# Nanobody design against a cyanobacterial tetratricopeptide repeat protein

Target, a tetratricopeptide repeat protein from Cyanobacteriota: MSQIQEKHTTAMDLAEAGFTAKLQGNLEQASQLIREAFENEQAAAELIAHQLDAEPSRSILHRSAATLAVDCGEFKAAERLIATALSGNPPEQIAEELKDLFIKINLRPYLERNGINIDNEKINALILKSK

Starting nanobody, numbered sequentially along its chain: QVQLVESGGGLVQTGDSLRLSCAASGRTFSIFYMGWFRQAPGKERELVAAIRLDSGRTYYADFAKGRFTISRDNAKNMLYLRMSSLKPEDTAVYYCAALNHFGYGVEEDNYVYWGQGTQVTVSS

This is the structural model for those sequences.
């Protein structure tokens, strides 16, 4: 089993444990387990980052790590992972998912920085329309 | 987007075996789990079995343990459910499903893609 596969499998095991803890109401334990899952998936993404021909695995690992990063509130790490994936050759569907995640992270902060007062219903409608 | 098509259902007798197949097409490279669920008339849909694509680790509902086997063929994008020692209570519509993000693969609510289902009827 490759080092990339070991990290991904560890992340899957940790994420399962974290989701189970969340269902049991153990939110602190769930948060810690999901963070460990993120760290392992990020490591897998870093190991494959320079293998631009290793698609779809390269893009899948970056997308899944970025999603876990968002779950952990690690938005800077999520943006870095998204950018790294998009700078390569992601399959079209995964590229669309990465762009959607980037928009999801950044739309409200962008509007706030620019003094644009849009309520939550309009923001949700805009996100749905963009799909 | 993933398209899932089940086949192999039908009418069988108690004690028979049956193999269900699920053809996955489209952008299948996004899948983390695949699974089989079933829904009998008037009942809630329930997990039968699931498989993690990273490791091949399998999960079974209690009623399925020892009688049913989930397996996959990644080269053909196929998921299988071999059912043996079938009983009338196994009568249901069986659905293939896929989960393409982190989530707990035994939890129905996490599954994003669903087939149209195939009917299995077990007569006494």
């Amino acid at each position: 089993m490759s080092q990339i596969q070991e990290k991904h499998t560890t992340a899957m095991d940790l994420a399962e444990a974290g989701f189970t803890a969340k269902l049991q109401g153990n939110l602190e334990q769930a948060s810690q387990l999901i963070r460990e899952a993120f760290e392992n998936e990020q490591a897998a993404a870093e190991l494959i980052a320079h293998q631009l021909d290793a698609e779809p695995s390269r893009s899948i690992l970056h997308r899944s790590a970025a999603t876990l990063a968002v779950d952990c509130g690690e938005f800077k790490a999520a943006e870095r992972l998204i950018a790294t994936a998009l700078s390569g050759n992601p399959p079209e569907q995964i590229a669309e998912e990465l762009k959607d995640l980037f928009i999801k992270i950044n739309l409200r902060p962008y509007l706030e920085r620019n003094g644009i007062n849009i309520d939550n219903e309009k923001i949700n409608a805009l996100i749905l329309k963009s799909k | 987007q993933v398209q899932l098509v089940e086949s192999g259902g039908g009418l069988v007798q108690t004690g028979d075996s049956l193999r269900l197949s699920c053809a996955a097409s489209g952008r299948t490279f996004s899948i983390f789990y695949m699974g089989w669920f079933r829904q009998a008339p008037g009942k809630e849909r329930e997990l039968v079995a699931a498989i993690r694509l990273d490791s091949g680790r399998t999960y079974y509902a209690d009623f399925a343990k020892g009688r049913f086997t989930i397996s996959r063929d990644n080269a053909k994008n196929m998921l299988y459910l071999r059912m043996s020692s079938l009983k009338p209570e196994d009568t249901a519509v069986y659905y293939c499903a896929a989960l393409n993000h982190f989530g707990y693969g035994v939890e129905e609510d996490n599954y994003v893609y669903w087939g149209q289902g195939t009917q299995v009827t077990v007569s006494s």

Nothing here was measured: all structures and effects on binding are computed predictions.

Round 1. With S30G/Y33F/Y59F, the modelled interface deteriorates sharply from the starting design, which remains the reference. Binder Y33 in CDR1 and Y59 in CDR2 both hydrogen-bond to target E16, which phenylalanine cannot do. F59 still rests against E16, but F33 loses both it and target M12. Position 30 stays marginal, so the missing hydroxyls are the likeliest cause.

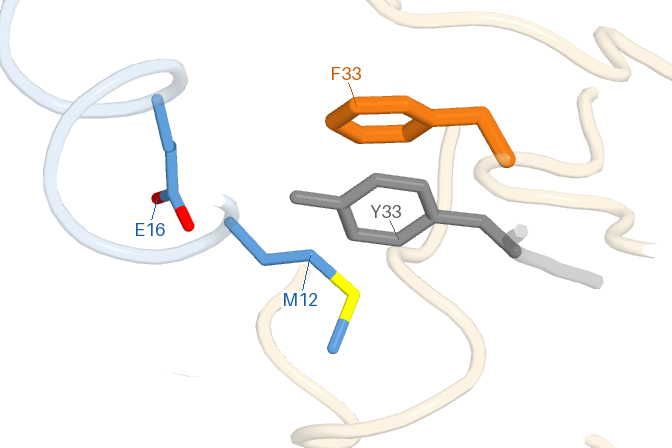
Y33F beside target M12 and E16, with the old side chain gray, the new one orange and target residues blue. Here and below, any dashes link polar atoms that lie close in one sampled model; the text follows the consensus of the predictions, so the two can differ.

Round 2. R27Y/D54I/R57N makes the modelled interface deteriorate severely. In the reference, binder R27 in CDR1 forms a salt bridge with target E92. In CDR2, D54 hydrogen-bonds to target T9 and R57 pairs with target E16. The variant cannot be placed reliably, so contacts cannot tell which swap is responsible.

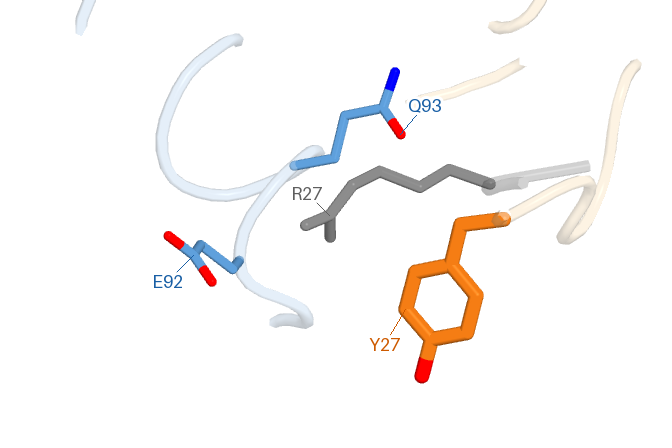
R27Y with target E92 and Q93.

Round 3. Under R27T/D54E/N100R the modelled interface improves, and this design becomes the reference. Binder T27 gives up the bridge to target E92 but hydrogen-bonds to Q93. Binder E54 stays against target H8 and M12, without the T9 bond. In CDR3, R100 keeps the backbone hydrogen bond to target R63 and reaches target E97 for a salt bridge, which may outweigh having the arginines close together.

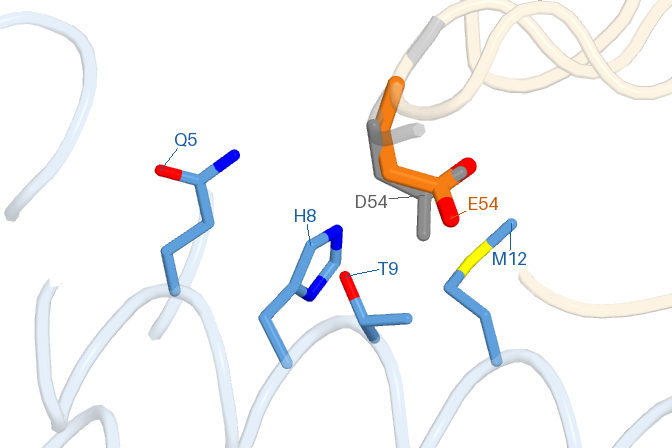
D54E among target Q5, H8, T9 and M12.

Round 4. T27R/E107D/E108P/V112T brings a large deterioration of the modelled interface. Restoring binder R27 forfeits the hydrogen bond to target Q93 without recovering the E92 bridge. In CDR3, position 107 moves from target L23 to F19, while 108 and 112 make no lasting contact. Binder F29 and F32 also lose target I60, and R57 its bridge to target E16, suggesting a wider disturbance.

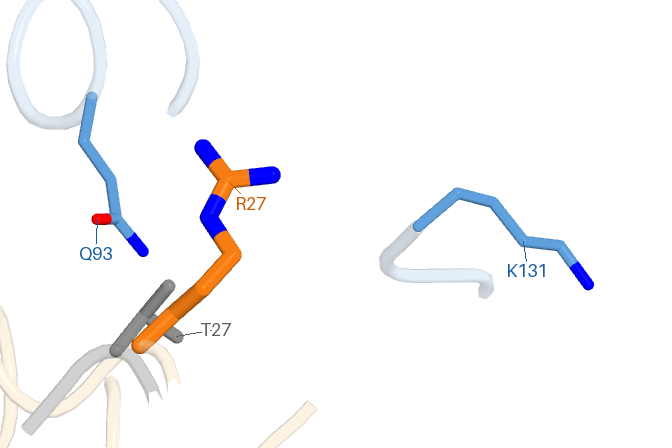
T27R near target Q93 and K131, with the old binder laid onto the new pose.

Round 5. F102I/G105F/E107D/V112T, all in CDR3, improves the modelled interface and is carried forward. The smaller I102 keeps target M12, E41 and L68 but releases A11, A15 and S64. Binder F105 lies against target E16 as Y104 leaves it, and binder Y113 gains a hydrogen bond to target Q93. D107 loses target L23, and T112 only grazes target K131. The gain cannot be assigned to any one swap here.

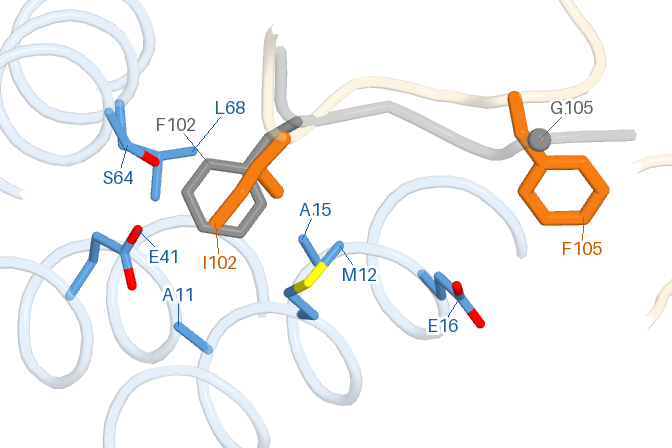
F102I and G105F with target residues including M12, E16, E41 and L68.

Round 6. After R52E alone, the modelled interface deteriorates drastically, leaving no dependable pose. Binder R52 in CDR2 lies along target M12 and forms salt bridges with target D13 and E16. Glutamate presumably turns attraction to this acidic patch into repulsion.

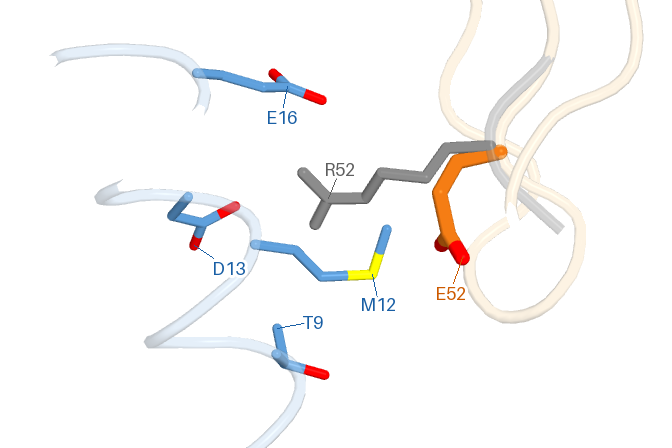
R52E laid onto the earlier design's pose, beside target T9, M12, D13 and E16.

Round 7. The swaps are T27R/F32E/R57S/T112I, and the modelled interface deteriorates steeply. Binder F32 in CDR1 nestles among target H8, M12, I60 and S64. Glutamate keeps only M12, and its charge probably suits this partly hydrophobic site poorly. Binder positions 27, 30 and 33 also lose hydrogen bonds. A new bond from S57 to target E16 and contact between I112 and target E97 do not compensate.

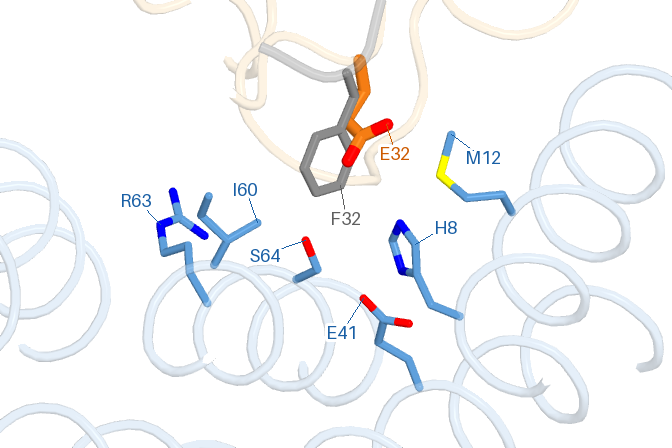
F32E amid target residues including H8, M12, I60 and S64.

Round 8. Y104N by itself causes the modelled interface to deteriorate sharply. This CDR3 tyrosine covers target F19 and L23, whereas asparagine reaches only F19. The backbone hydrogen bond between binder S30 and target R63 also disappears. A small polar amide seems a poor substitute for a ring on this hydrophobic surface.

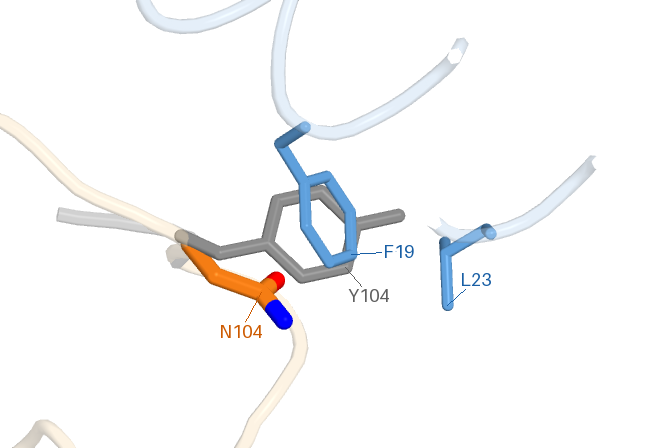
Y104N next to target F19 and L23.

Round 9. With R100G, the modelled interface deteriorates. Glycine retains the backbone bond to target R63 and removes the like-charge encounter there, but loses the salt bridge and packing with target E97. The arginine appears to be worth its electrostatic cost, though added loop flexibility could also count against glycine.

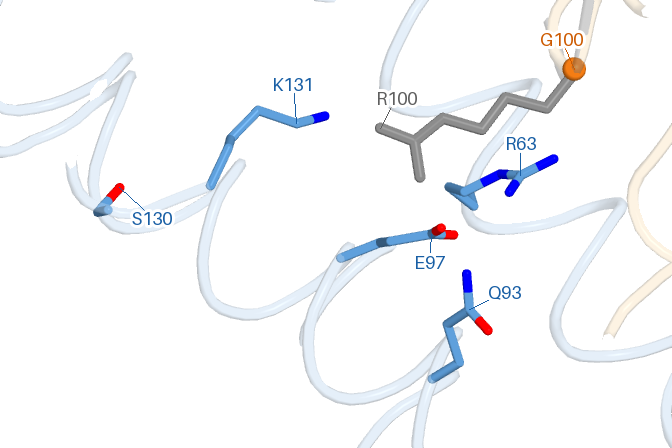
R100G with target residues including R63, Q93 and E97.

Round 10. F32P/R52N/Y59Q/G103Y leads to a severe deterioration of the modelled interface. The swaps remove the binder's F32 ring from target M12 and I60, its R52 charge from target D13 and E16, and its Y59 hydroxyl from E16. They also add bulk where binder G103 skims target F19. No trustworthy pose emerges, and the effects cannot be separated.

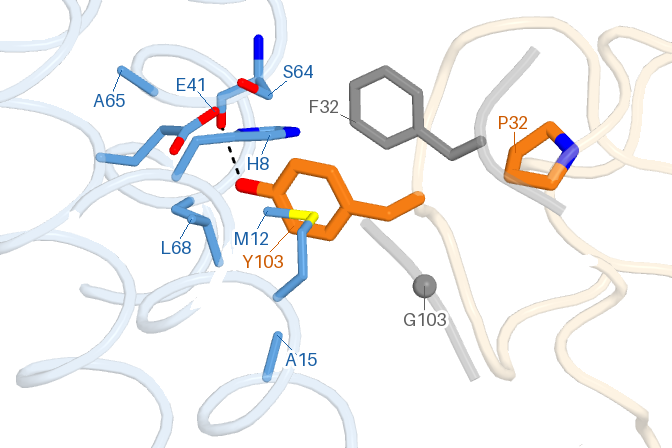
G103Y and F32P with target residues including H8, M12, S64 and L68.

Round 11. Given F32Y/Y33N/Y113N, the modelled interface deteriorates greatly and the nanobody shifts. Binder Y32 keeps only target M12, N33 loses target M12 and E16, and N113 no longer hydrogen-bonds to target Q93. The asparagines may be too short to stand in for tyrosine. New contacts, including a bond from binder Y59 to target T20, do not make up the loss.

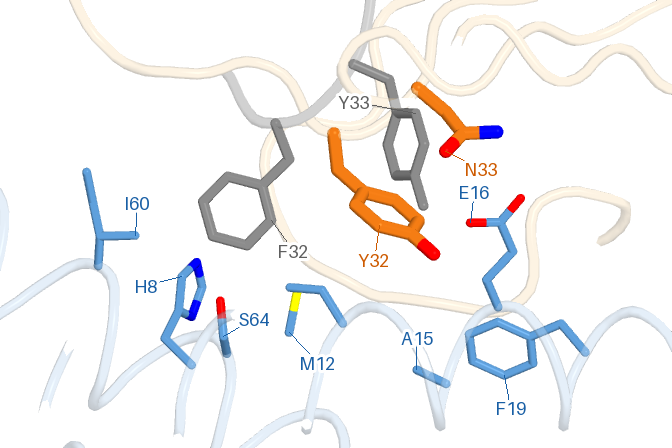
F32Y and Y33N near target residues including H8, M12, E16 and I60.

Round 12. F105L makes the modelled interface deteriorate. The binder's phenylalanine leans on target E16, while leucine finds no stable partner, although binder Y33 picks up some E16 contact. Hydrophobicity alone seems insufficient, and a flat ring may better cover the glutamate's carbon chain.

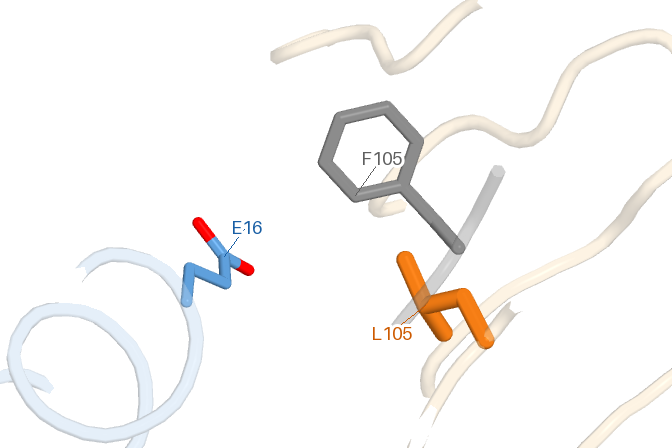
F105L beside target E16.

Round 13. Following E54K/R57N/R100P/I102Q, the modelled interface deteriorates heavily and the pose moves. Binder P100 loses both the bridge to target E97 and the backbone bond to target R63, plausibly because proline lacks charge and constrains the loop. Binder Q102 leaves target E41 and L68 for A15, F19 and a bond to the M12 backbone. Binder K54 disengages, while N57 hydrogen-bonds to target E16.

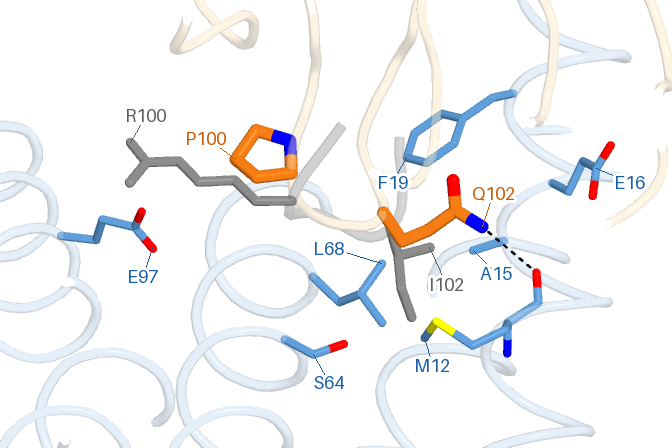
I102Q and R100P with target residues including M12, F19, L68 and E97.

Round 14. Y59R leaves the modelled interface essentially unchanged, and the reference keeps tyrosine. A salt bridge to target E16 replaces the ring's packing and hydrogen bond. Any benefit may be cancelled elsewhere: binder Y33 and Y113 lose their hydrogen bonds, and binder E54 comes close to the similarly charged target D13.

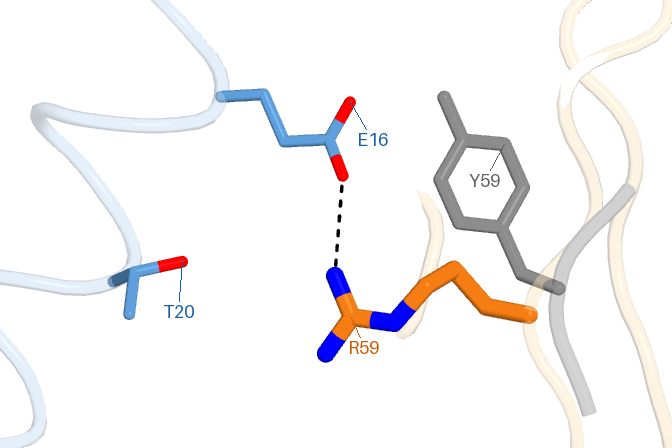
Y59R alongside target E16 and T20.

Round 15. With G103R the modelled interface improves, giving a new reference. Where the CDR3 glycine only brushes target F19, arginine reaches target D71 and forms a salt bridge, the likely source of the gain. Binder R52 and I102 add packing against target E16 and S64 respectively, while binder T27 and R100 lose some.

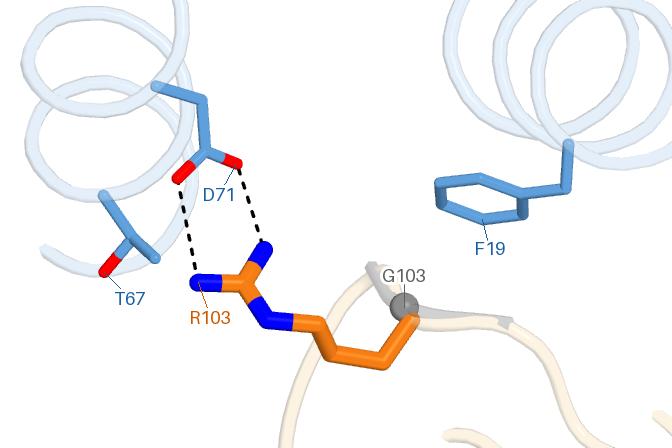
G103R with target F19, T67 and D71.

Round 16. E54S/R100G/R103A causes the modelled interface to deteriorate. The salt bridges to target E97 and D71 vanish, although the backbone bond to target R63 survives. Binder S54 loses target H8 and T9 and scarcely reaches M12. The result agrees with rounds 9 and 15, which each favor arginine, but leaves the share of position 54 unknown.

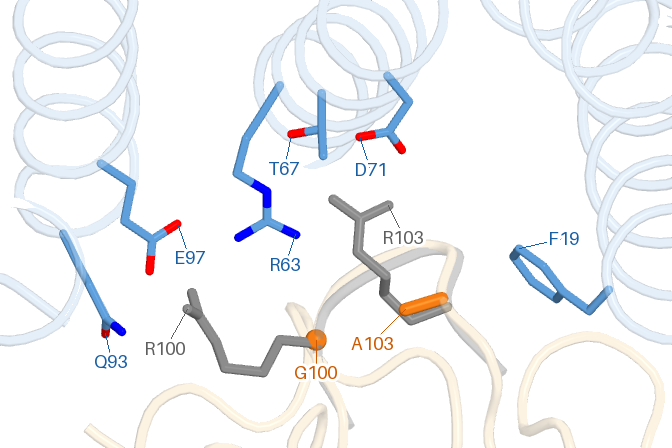
R100G and R103A with target residues including R63, D71 and E97.

Round 17. Under F32Y/R100Y/Y104R/D109E, the modelled interface deteriorates sharply. Binder Y32 loses target H8 but hydrogen-bonds to S64 and the I60 backbone. Binder Y100 trades its salt bridge for hydrogen bonds to target Q93 and E97. R104 still covers target F19 and L23, and binder position 109 remains out of contact. These contacts do not explain so large a decline, though placing polar groups against hydrophobic surfaces may contribute.

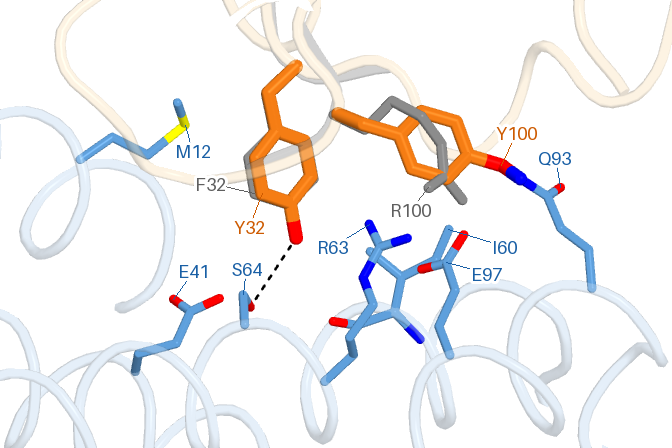
F32Y and R100Y with target residues including I60, S64, Q93 and E97.

Round 18. F29L/S30R/Y33D/H101D makes the modelled interface deteriorate drastically, with no reliable placement. In the reference, binder F29 sits among target P56, I60, P91 and I94, binder S30 and H101 meet target R63, and Y33 bonds to target E16. An aspartate facing E16 could be repelled, but any of these swaps may contribute.

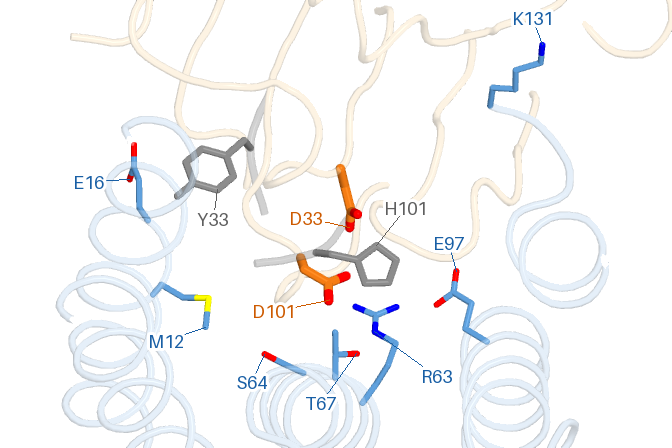
H101D and Y33D with target residues including M12, E16, R63 and E97.

The best design is the reference from round 15, whose modelled interface is confidently predicted and greatly improved over the start. It carries R27T/D54E/N100R/F102I/G103R/G105F/E107D/V112T.

Final nanobody: QVQLVESGGGLVQTGDSLRLSCAASGTTFSIFYMGWFRQAPGKERELVAAIRLESGRTYYADFAKGRFTISRDNAKNMLYLRMSSLKPEDTAVYYCAALRHIRYFVDEDNYTYWGQGTQVTVSS

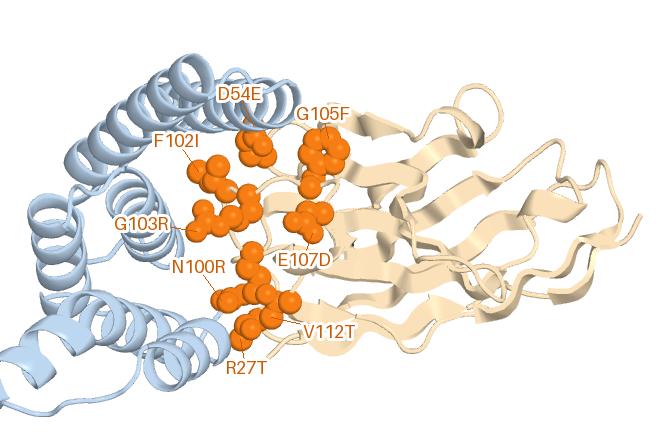
The final complex, with the target pale blue, the binder pale orange and side chains that differ from the start as orange spheres.

The predictions favor a binder that meets this target's acidic residues with arginines: R52 at target D13 and E16, R100 at target E97, and R103 at target D71. They also favor aromatic rings in CDR3, with Y104 over target F19 and L23 and F105 against target E16. Single swaps support each of these choices.

Contacts and combined swaps give less direct support for the rest. Binder F29 and F32 cover the hydrophobic surface around target I60, I102 puts a nonpolar side chain against target L68, Y33 hydrogen-bonds to target E16, and T27 and Y113 bond to target Q93. Binder position 59 accepts tyrosine or arginine as a partner for E16.

The predictions argue against acidic side chains facing target D13 and E16, against shortening the interface arginines, and against replacing contact rings with small or charged residues. An added hydrogen bond or salt bridge does not guarantee a predicted gain. It looks most promising where, as at binder position 103, it reaches a new partner without displacing a useful side chain.